Researcher: The target is a PRD domain-containing protein from Clostridiaceae, possibly just one domain of it: MDLNIRLQILKDADQISLENYDAIIKVIEIFERELNIKLTEENGAMFITHLAIAFERIKKGEMVEDINDTIYEEIKNSSRFTSSEKFLELLEKELNIEIPESEKTFIMMHLCVLFESENIQFNNTCKY

The starting binder is a nanobody, numbered sequentially rather than by an antibody scheme: EVQLVESGGGLVQAGGSLRLFCAASGFTLSSAWMAWLRQAPGKRREWVAMILGRGFILYADSVKDRFTISRDNAKNTVSLQMNSLKPEDTAIYFCAALRNGRFYSDDDFDHWGQGTQVTVSS

Predicted structure:
Amino acid sequence: MDLNIRLQILKDADQISLENYDAIIKVIEIFERELNIKLTEENGAMFITHLAIAFERIKKGEMVEDINDTIYEEIKNSSRFTSSEKFLELLEKELNIEIPESEKTFIMMHLCVLFESENIQFNNTCKY
Amino acid sequence: EVQLVESGGGLVQAGGSLRLFCAASGFTLSSAWMAWLRQAPGKRREWVAMILGRGFILYADSVKDRFTISRDNAKNTVSLQMNSLKPEDTAIYFCAALRNGRFYSDDDFDHWGQGTQVTVSS
């Protein structure tokens, strides 16, 4: 299944709005532009589907609880955490959206896994 | 149809070992996040171990160094090796998957097995 087909199905089933559909298309474009990574069904379906539904919850003003603290501690220990955090900040800026902290914990989990799987580095102009 | 089937549960004395298996059908395990969770009587369900992406592995503190999650992509199975078992490990153990193409709450796993009982006697 192609990612575009996946997003079309979500929209046609009224699971996401047209506004959030367009936002996710922009996220896919930002991945290619900033990371030179083409998101596909194989590498991106899980992240893209999660993000699409999270954006719909945000639009509706629905709250979720934070991810389990012990899981998040392990995510923060990932070597990909800083890069993922900076990329999420870029997405917020580009999409002109403020993502609630509880939603960020789940999105960060997805980003860290994706960045690890694709061996991605981002925002590495200053090292410590 | 997507299915997860757990096996390998049973009764074991404290200090013993068990190996749980989760067979997946209807999807490829390598494209999903896989987890073991457990629910003890009167307790909330809690995560035990996760294997994410290409082998990003997480363990709950209570089982770290005693339990090992592994994935066999050729057999489309996930397993949980449980060593040095304690009475507090007594629970129903669930295999769960989060995969693309299914639409649930983004906080929940999309698919769950029926669970397999593990009972650790003192």
């Amino acid at each position: 299944m192609d990612l575009n087909i996946r997003l079309q199905i979500l929209k046609d089933a009224d699971q996401i709005s047209l506004e959030n559909y367009d936002a996710i298309i922009k996220v896919i474009e930002i991945f290619e532009r900033e990371l030179n990574i083409k998101l596909t069904e194989e590498n991106g379906a899980m992240f893209i589907t999660h993000l699409a539904i999270a954006f719909e919850r945000i639009k509706k003003g629905e709250m979720v609880e934070d991810i389990n603290d012990t899981i998040y501690e392990e995510i923060k220990n990932s070597s990909r955490f800083t890069s993922s955090e900076k990329f999420l900040e870029l997405l917020e800026k580009e999409l002109n959206i403020e993502i609630p902290e509880s939603e960020k914990t789940f999105i960060m989990m997805h980003l860290c896994v994706l960045f690890e799987s694709e061996n991605i580095q981002f925002n590495n102009t200053c090292k410590y | 149809e997507v299915q997860l089937v757990e096996s390998g549960g049973g009764l074991v004395q404290a200090g013993g070992s068990l190996r749980l298996f989760c067979a997946a059908s209807g999807f490829t395990l390598s494209s999903a996040w896989m987890a073991w969770l457990r629910q003890a009587p009167g307790k909330r369900r809690e995560w035990v171990a996760m294997i994410l992406g290409r082998g990003f592995i997480l363990y709950a503190d209570s089982v770290k160094d005693r339990f090992t999650i592994s994935r066999d992509n050729a057999k489309n199975t996930v397993s949980l090796q449980m060593n040095s078992l304690k009475p507090e490990d007594t629970a129903i153990y669930f295999c769960a998957a989060l995969r693309n193409g299914r639409f649930y709450s983004d906080d929940d796993f999309d698919h769950w097995g029926q669970g397999t009982q593990v009972t650790v006697s003192s």

Where is the site?

Modeller: On a mostly helical face, where the target's hydrophobic M46, I71, I75, M109 and V113 lie among polar residues such as E74 and S117. Every structure and binding outcome here comes from computation rather than experiment.

Researcher: Do Y to R at position 104 and S to N at position 105 make the nanobody a weaker or stronger partner?

Modeller: Much stronger, the prediction says, so this becomes the current lead. In CDR3, S105 had no stable contact, whereas N105 hydrogen-bonds to the target's backbone at D66 and N68 and rests against I67, N68 and F106. Binder F103 also gains hydrophobic contacts. These gains may outweigh placing R104 near the target's positive R57, though neither replacement is isolated.

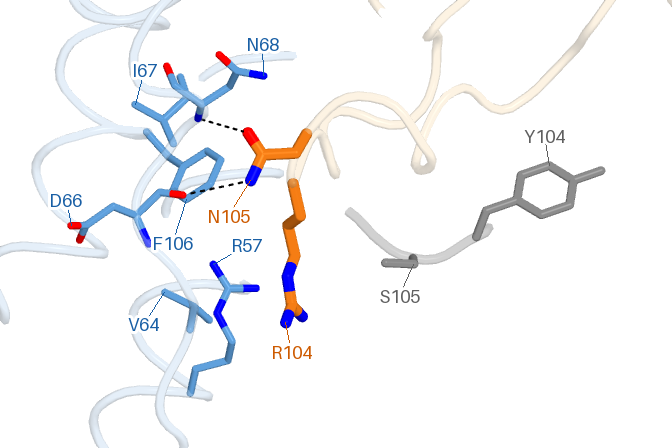
Y to R at position 104 and S to N at position 105 near target R57, D66 and N68, with the old binder overlaid on the new pose (old side chains gray, new orange, target blue). Each close-up shows one of several predicted models, with close polar atoms joined by dashes; the text counts only contacts that most of the models share.

Researcher: If the current lead acquires G to S at position 53 and Y to W at position 59, where does binding move?

Modeller: Sharply downward, by prediction, and neither is kept. Both original CDR2 residues only graze the target. The design has no reliable pose, so contacts cannot explain the drop.

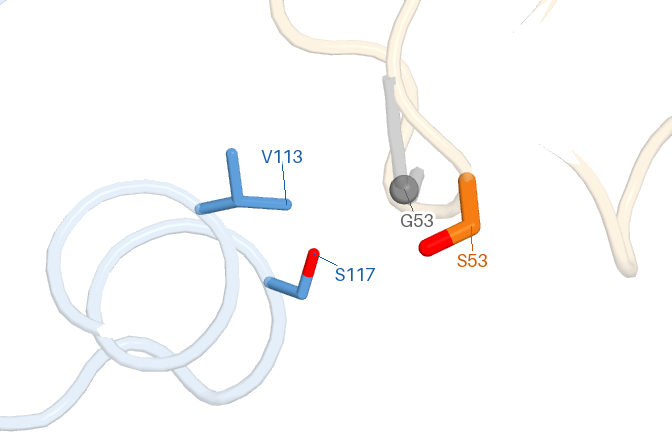
G to S at position 53, overlaid on the earlier pose beside target V113 and S117.

Researcher: Is a design with R to G at position 54 and N to D at position 105 stronger or weaker than the current lead?

Modeller: Predicted weaker, so it is dropped. G54 keeps a backbone hydrogen bond to target S117 but loses the packing. D105 loses the bonds to the target's loop backbone, plausibly because aspartate lacks asparagine's hydrogen-bond donor.

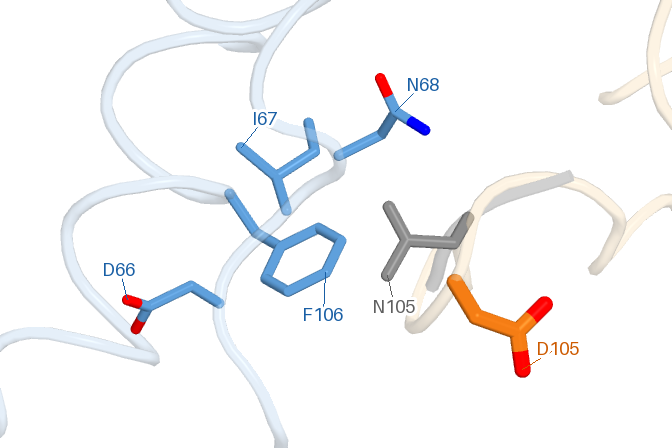
N to D at position 105, beside target D66, N68 and F106.

Researcher: Do G to S at position 55 and N to D at position 100 give a weaker or stronger partner?

Modeller: Stronger, as modelled, and both join the current lead. S55 now brushes target E116 and S117, while D100 only skims target T49. Binder R54 now bonds to the backbone of target S117 instead of through its own. These small shifts leave the gain largely unexplained.

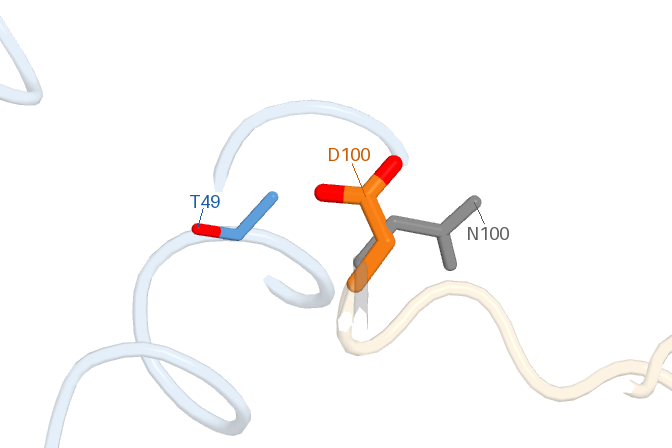
N to D at position 100, beside target T49.

Researcher: Suppose we add L to V at position 52 and G to R at position 101. Which way does binding go?

Modeller: Far downward in the prediction, with no dependable pose, so neither stays. L52 lay against target M109 and V113, and G101's backbone bonded to target H50. Arginine may not fit where glycine sat, but valine could contribute too.

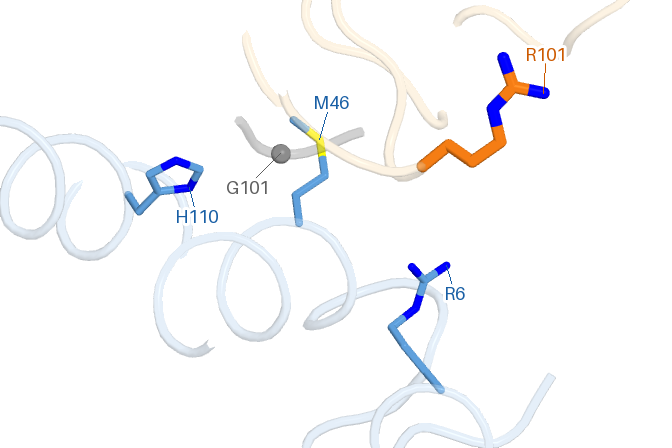
G to R at position 101, overlaid on the earlier pose near target R6, M46 and H110.

Researcher: With S to Y at position 55 and L to F at position 58, is binding stronger or weaker?

Modeller: Computed to be much weaker, and both are discarded. Y55 meets target E116, and F58 adds target I71 to leucine's contacts. However, binder W47 and R54 lose their hydrogen bonds to target T70 and S117. The larger rings may unseat the surrounding interface.

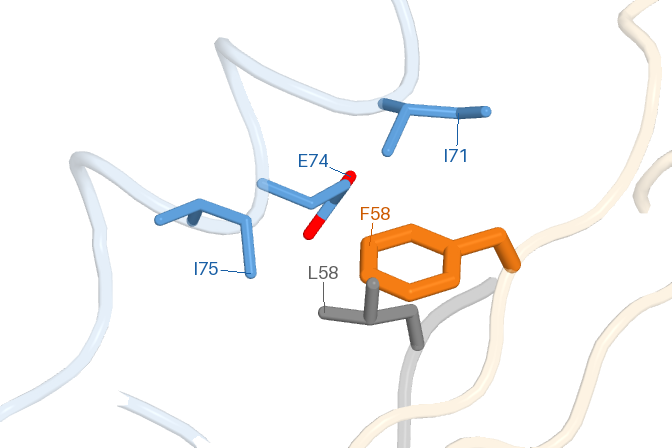
L to F at position 58, beside target I71, E74 and I75.

Researcher: Do S to M at position 31 and F to I at position 56 make a weaker or stronger partner?

Modeller: Much weaker, the modelling suggests, so the current lead stands. Position 31 in CDR1 remains peripheral. F56 spanned target I75, S78, C112, V113 and E116, while isoleucine reaches only I75 and V113. That patch seems to suit a broad ring.

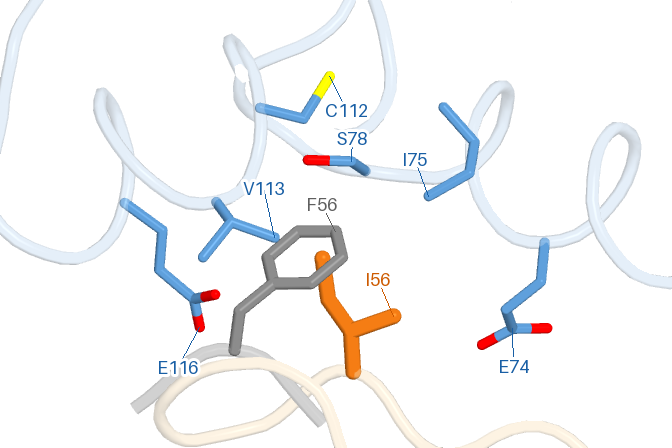
F to I at position 56, among target I75, S78, C112, V113 and E116.

Researcher: Where would binding move with F to R at position 56 and N to K at position 105?

Modeller: Downward, as predicted, and neither is retained. R56 forms a salt bridge with target E116 but gives up the ring's hydrophobic contacts. K105 loses asparagine's bonds to the target backbone. The new charge pairing apparently cannot compensate.

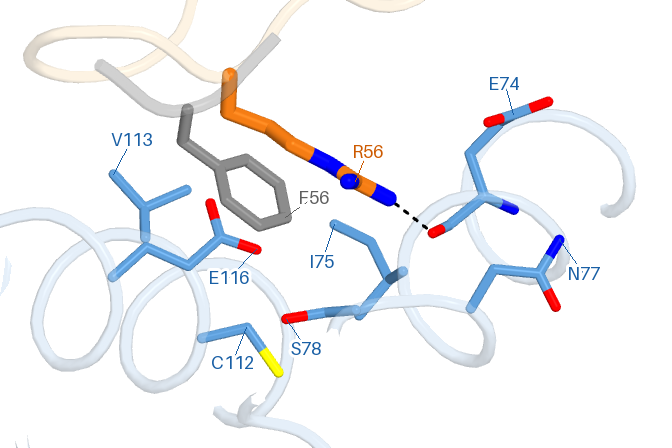
F to R at position 56, near target E74, S78 and E116.

Researcher: Is a design with R to V at position 99 and R to W at position 104 stronger or weaker?

Modeller: Neither. It is predicted about on par and is not adopted. Position 99 only grazes target M46 either way. W104 removes the like-charge pairing with target R57 and lies against target H50, R57, V64 and F106, yet the extra contact brings no evident net gain.

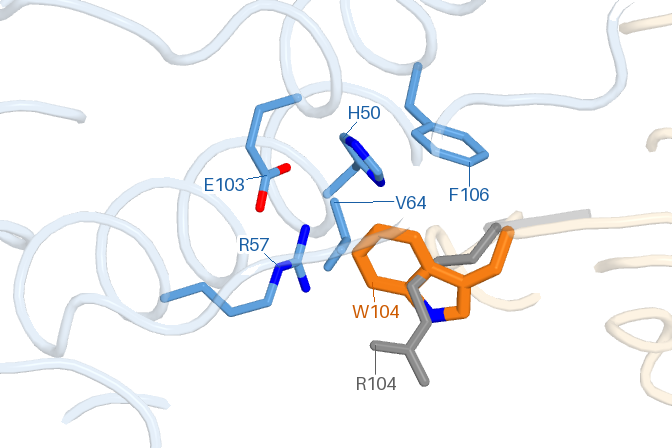
R to W at position 104, among target H50, R57, V64 and F106.

Researcher: Do L to V at position 98 and R to K at position 102 yield a weaker or stronger partner?

Modeller: Apparently neither, by prediction, so the current lead stays. The shorter V98 withdraws from target M46, K102 settles against target I53, and binder R104 loses its packing with target F106. These changes may cancel.

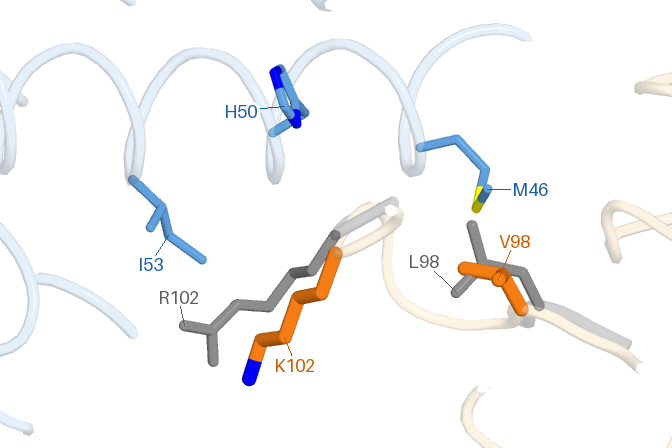
L to V at position 98 and R to K at position 102, near target M46, H50 and I53.

Researcher: If we introduce R to P at position 104 and N to R at position 105, where does binding head?

Modeller: Steeply downward, as computed, and both are dropped. R105 gains a salt bridge to target E65 and still bonds to target D66, but loses the target's N68, I67 and F106. P104 also leaves target F106, and its rigid backbone may distort CDR3.

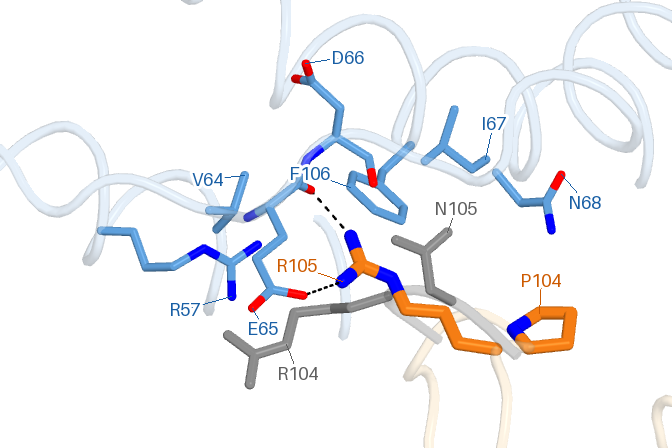
R to P at position 104 and N to R at position 105, near target E65, D66, N68 and F106.

Researcher: With L to Y at position 58 and R to L at position 104, is the design stronger or weaker?

Modeller: Predicted far weaker, so it is set aside. L58 rested on target E74 and I75, and R104 on target F106. With no trustworthy new pose the cause is unclear, although both designs with a ring at position 58 fare poorly.

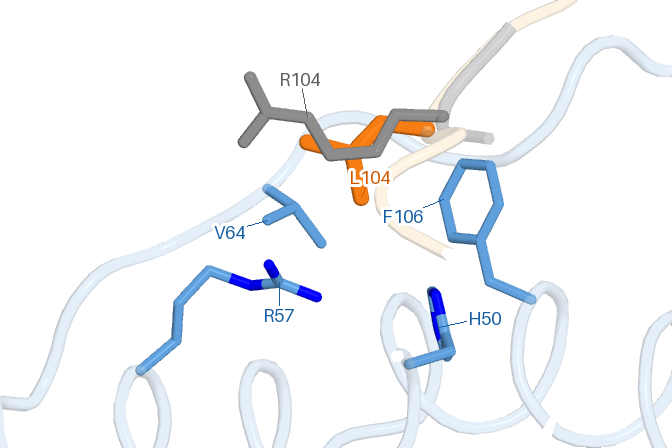
R to L at position 104, with target H50, R57, V64 and F106.

Researcher: Do L to F at position 29 and W to H at position 33 make a weaker or stronger partner?

Modeller: Much weaker, the prediction indicates, and neither is kept. In CDR1, position 29 has no lasting contact either way. W33 covered target M46, M109, H110 and V113, while the smaller, more polar histidine retains only M46. That lost coverage is the likelier cause.

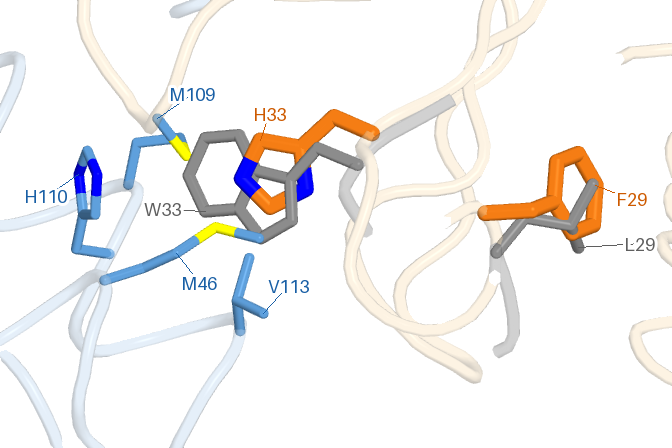
L to F at position 29 and W to H at position 33, with target M46, M109, H110 and V113.

Researcher: Which way would L to D at position 98 and D to E at position 110 move binding?

Modeller: Upward, by prediction, and both enter the current lead. D98 largely releases target M46, and binder position 110 has no stable contact before or after. Binder D106 gains packing against target N68 and I71, while binder F103 and R104 lose some. CDR3 may resettle, but direct contacts offer no clear explanation.

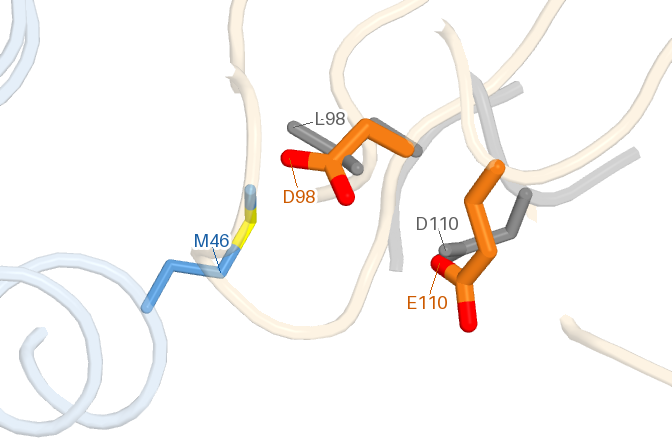
L to D at position 98 and D to E at position 110, with target M46.

Researcher: Is a design with L to V at position 52 and S to W at position 55 stronger or weaker?

Modeller: Modelled as far weaker, so it is discarded. V52 keeps leucine's contacts and W55 reaches target E116, but binder W47 loses target T70's hydrogen bond and E74's packing, and binder M50 leaves target I71. As with tyrosine, bulk at position 55 may shift the nanobody.

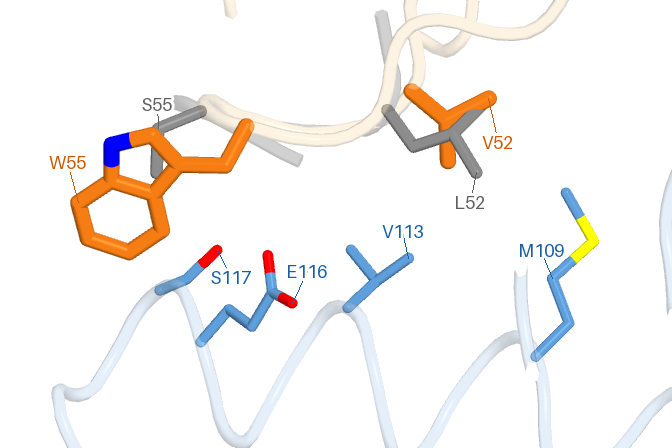
L to V at position 52 and S to W at position 55, near target M109, V113 and E116.

Researcher: Do R to N at position 54 and F to N at position 103 give a weaker or stronger partner?

Modeller: Weaker, the computation suggests, and neither stays. N54 loses the hydrogen bond to target S117. F103 lay against target F106 and M109, whereas N103 makes no stable contact. A small polar side chain probably suits that hydrophobic patch poorly.

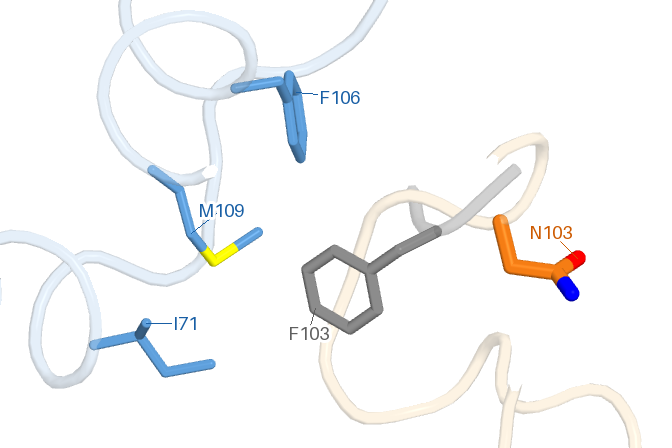
F to N at position 103, near target I71, F106 and M109.

Researcher: Which design is best overall?

Modeller: The one carrying S55, D98, D100, R104, N105 and E110. It has a confidently modelled interface and is predicted to bind far better than the start: EVQLVESGGGLVQAGGSLRLFCAASGFTLSSAWMAWLRQAPGKRREWVAMILGRSFILYADSVKDRFTISRDNAKNTVSLQMNSLKPEDTAIYFCAADRDGRFRNDDDFEHWGQGTQVTVSS

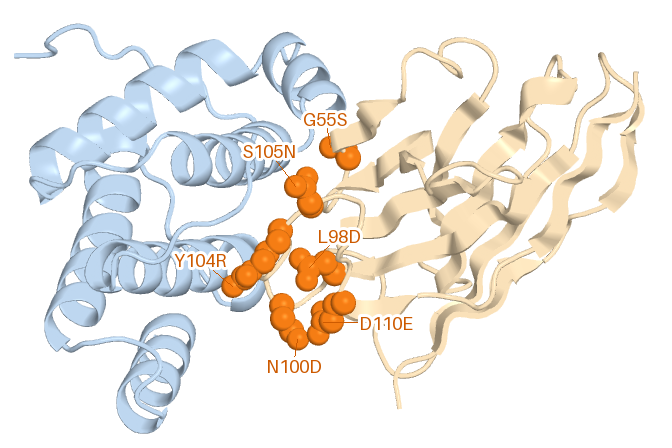
The final complex, with the target pale blue, the binder pale orange and side chains that differ from the start as orange spheres.

Researcher: What does this target want from a binder?

Modeller: The replacements come in pairs, so individual roles are inferred. The predictions favor aromatic rings at binder W33, F56 and F103 over the target's hydrophobic helical surface, supported by L52 and L58. They also favor hydrogen bonds from binder N105 to the target's loop backbone, from R54 to target S117, and from framework W47 to target T70. Binder position 104 appears to accept arginine or tryptophan, and position 98 need not be hydrophobic. Keeping the glycines at 53 and 101 looks prudent. The predictions disfavor replacing N105, giving up those aromatic rings, or adding rings at 55 and 58, where local gains accompany lost hydrogen bonds elsewhere.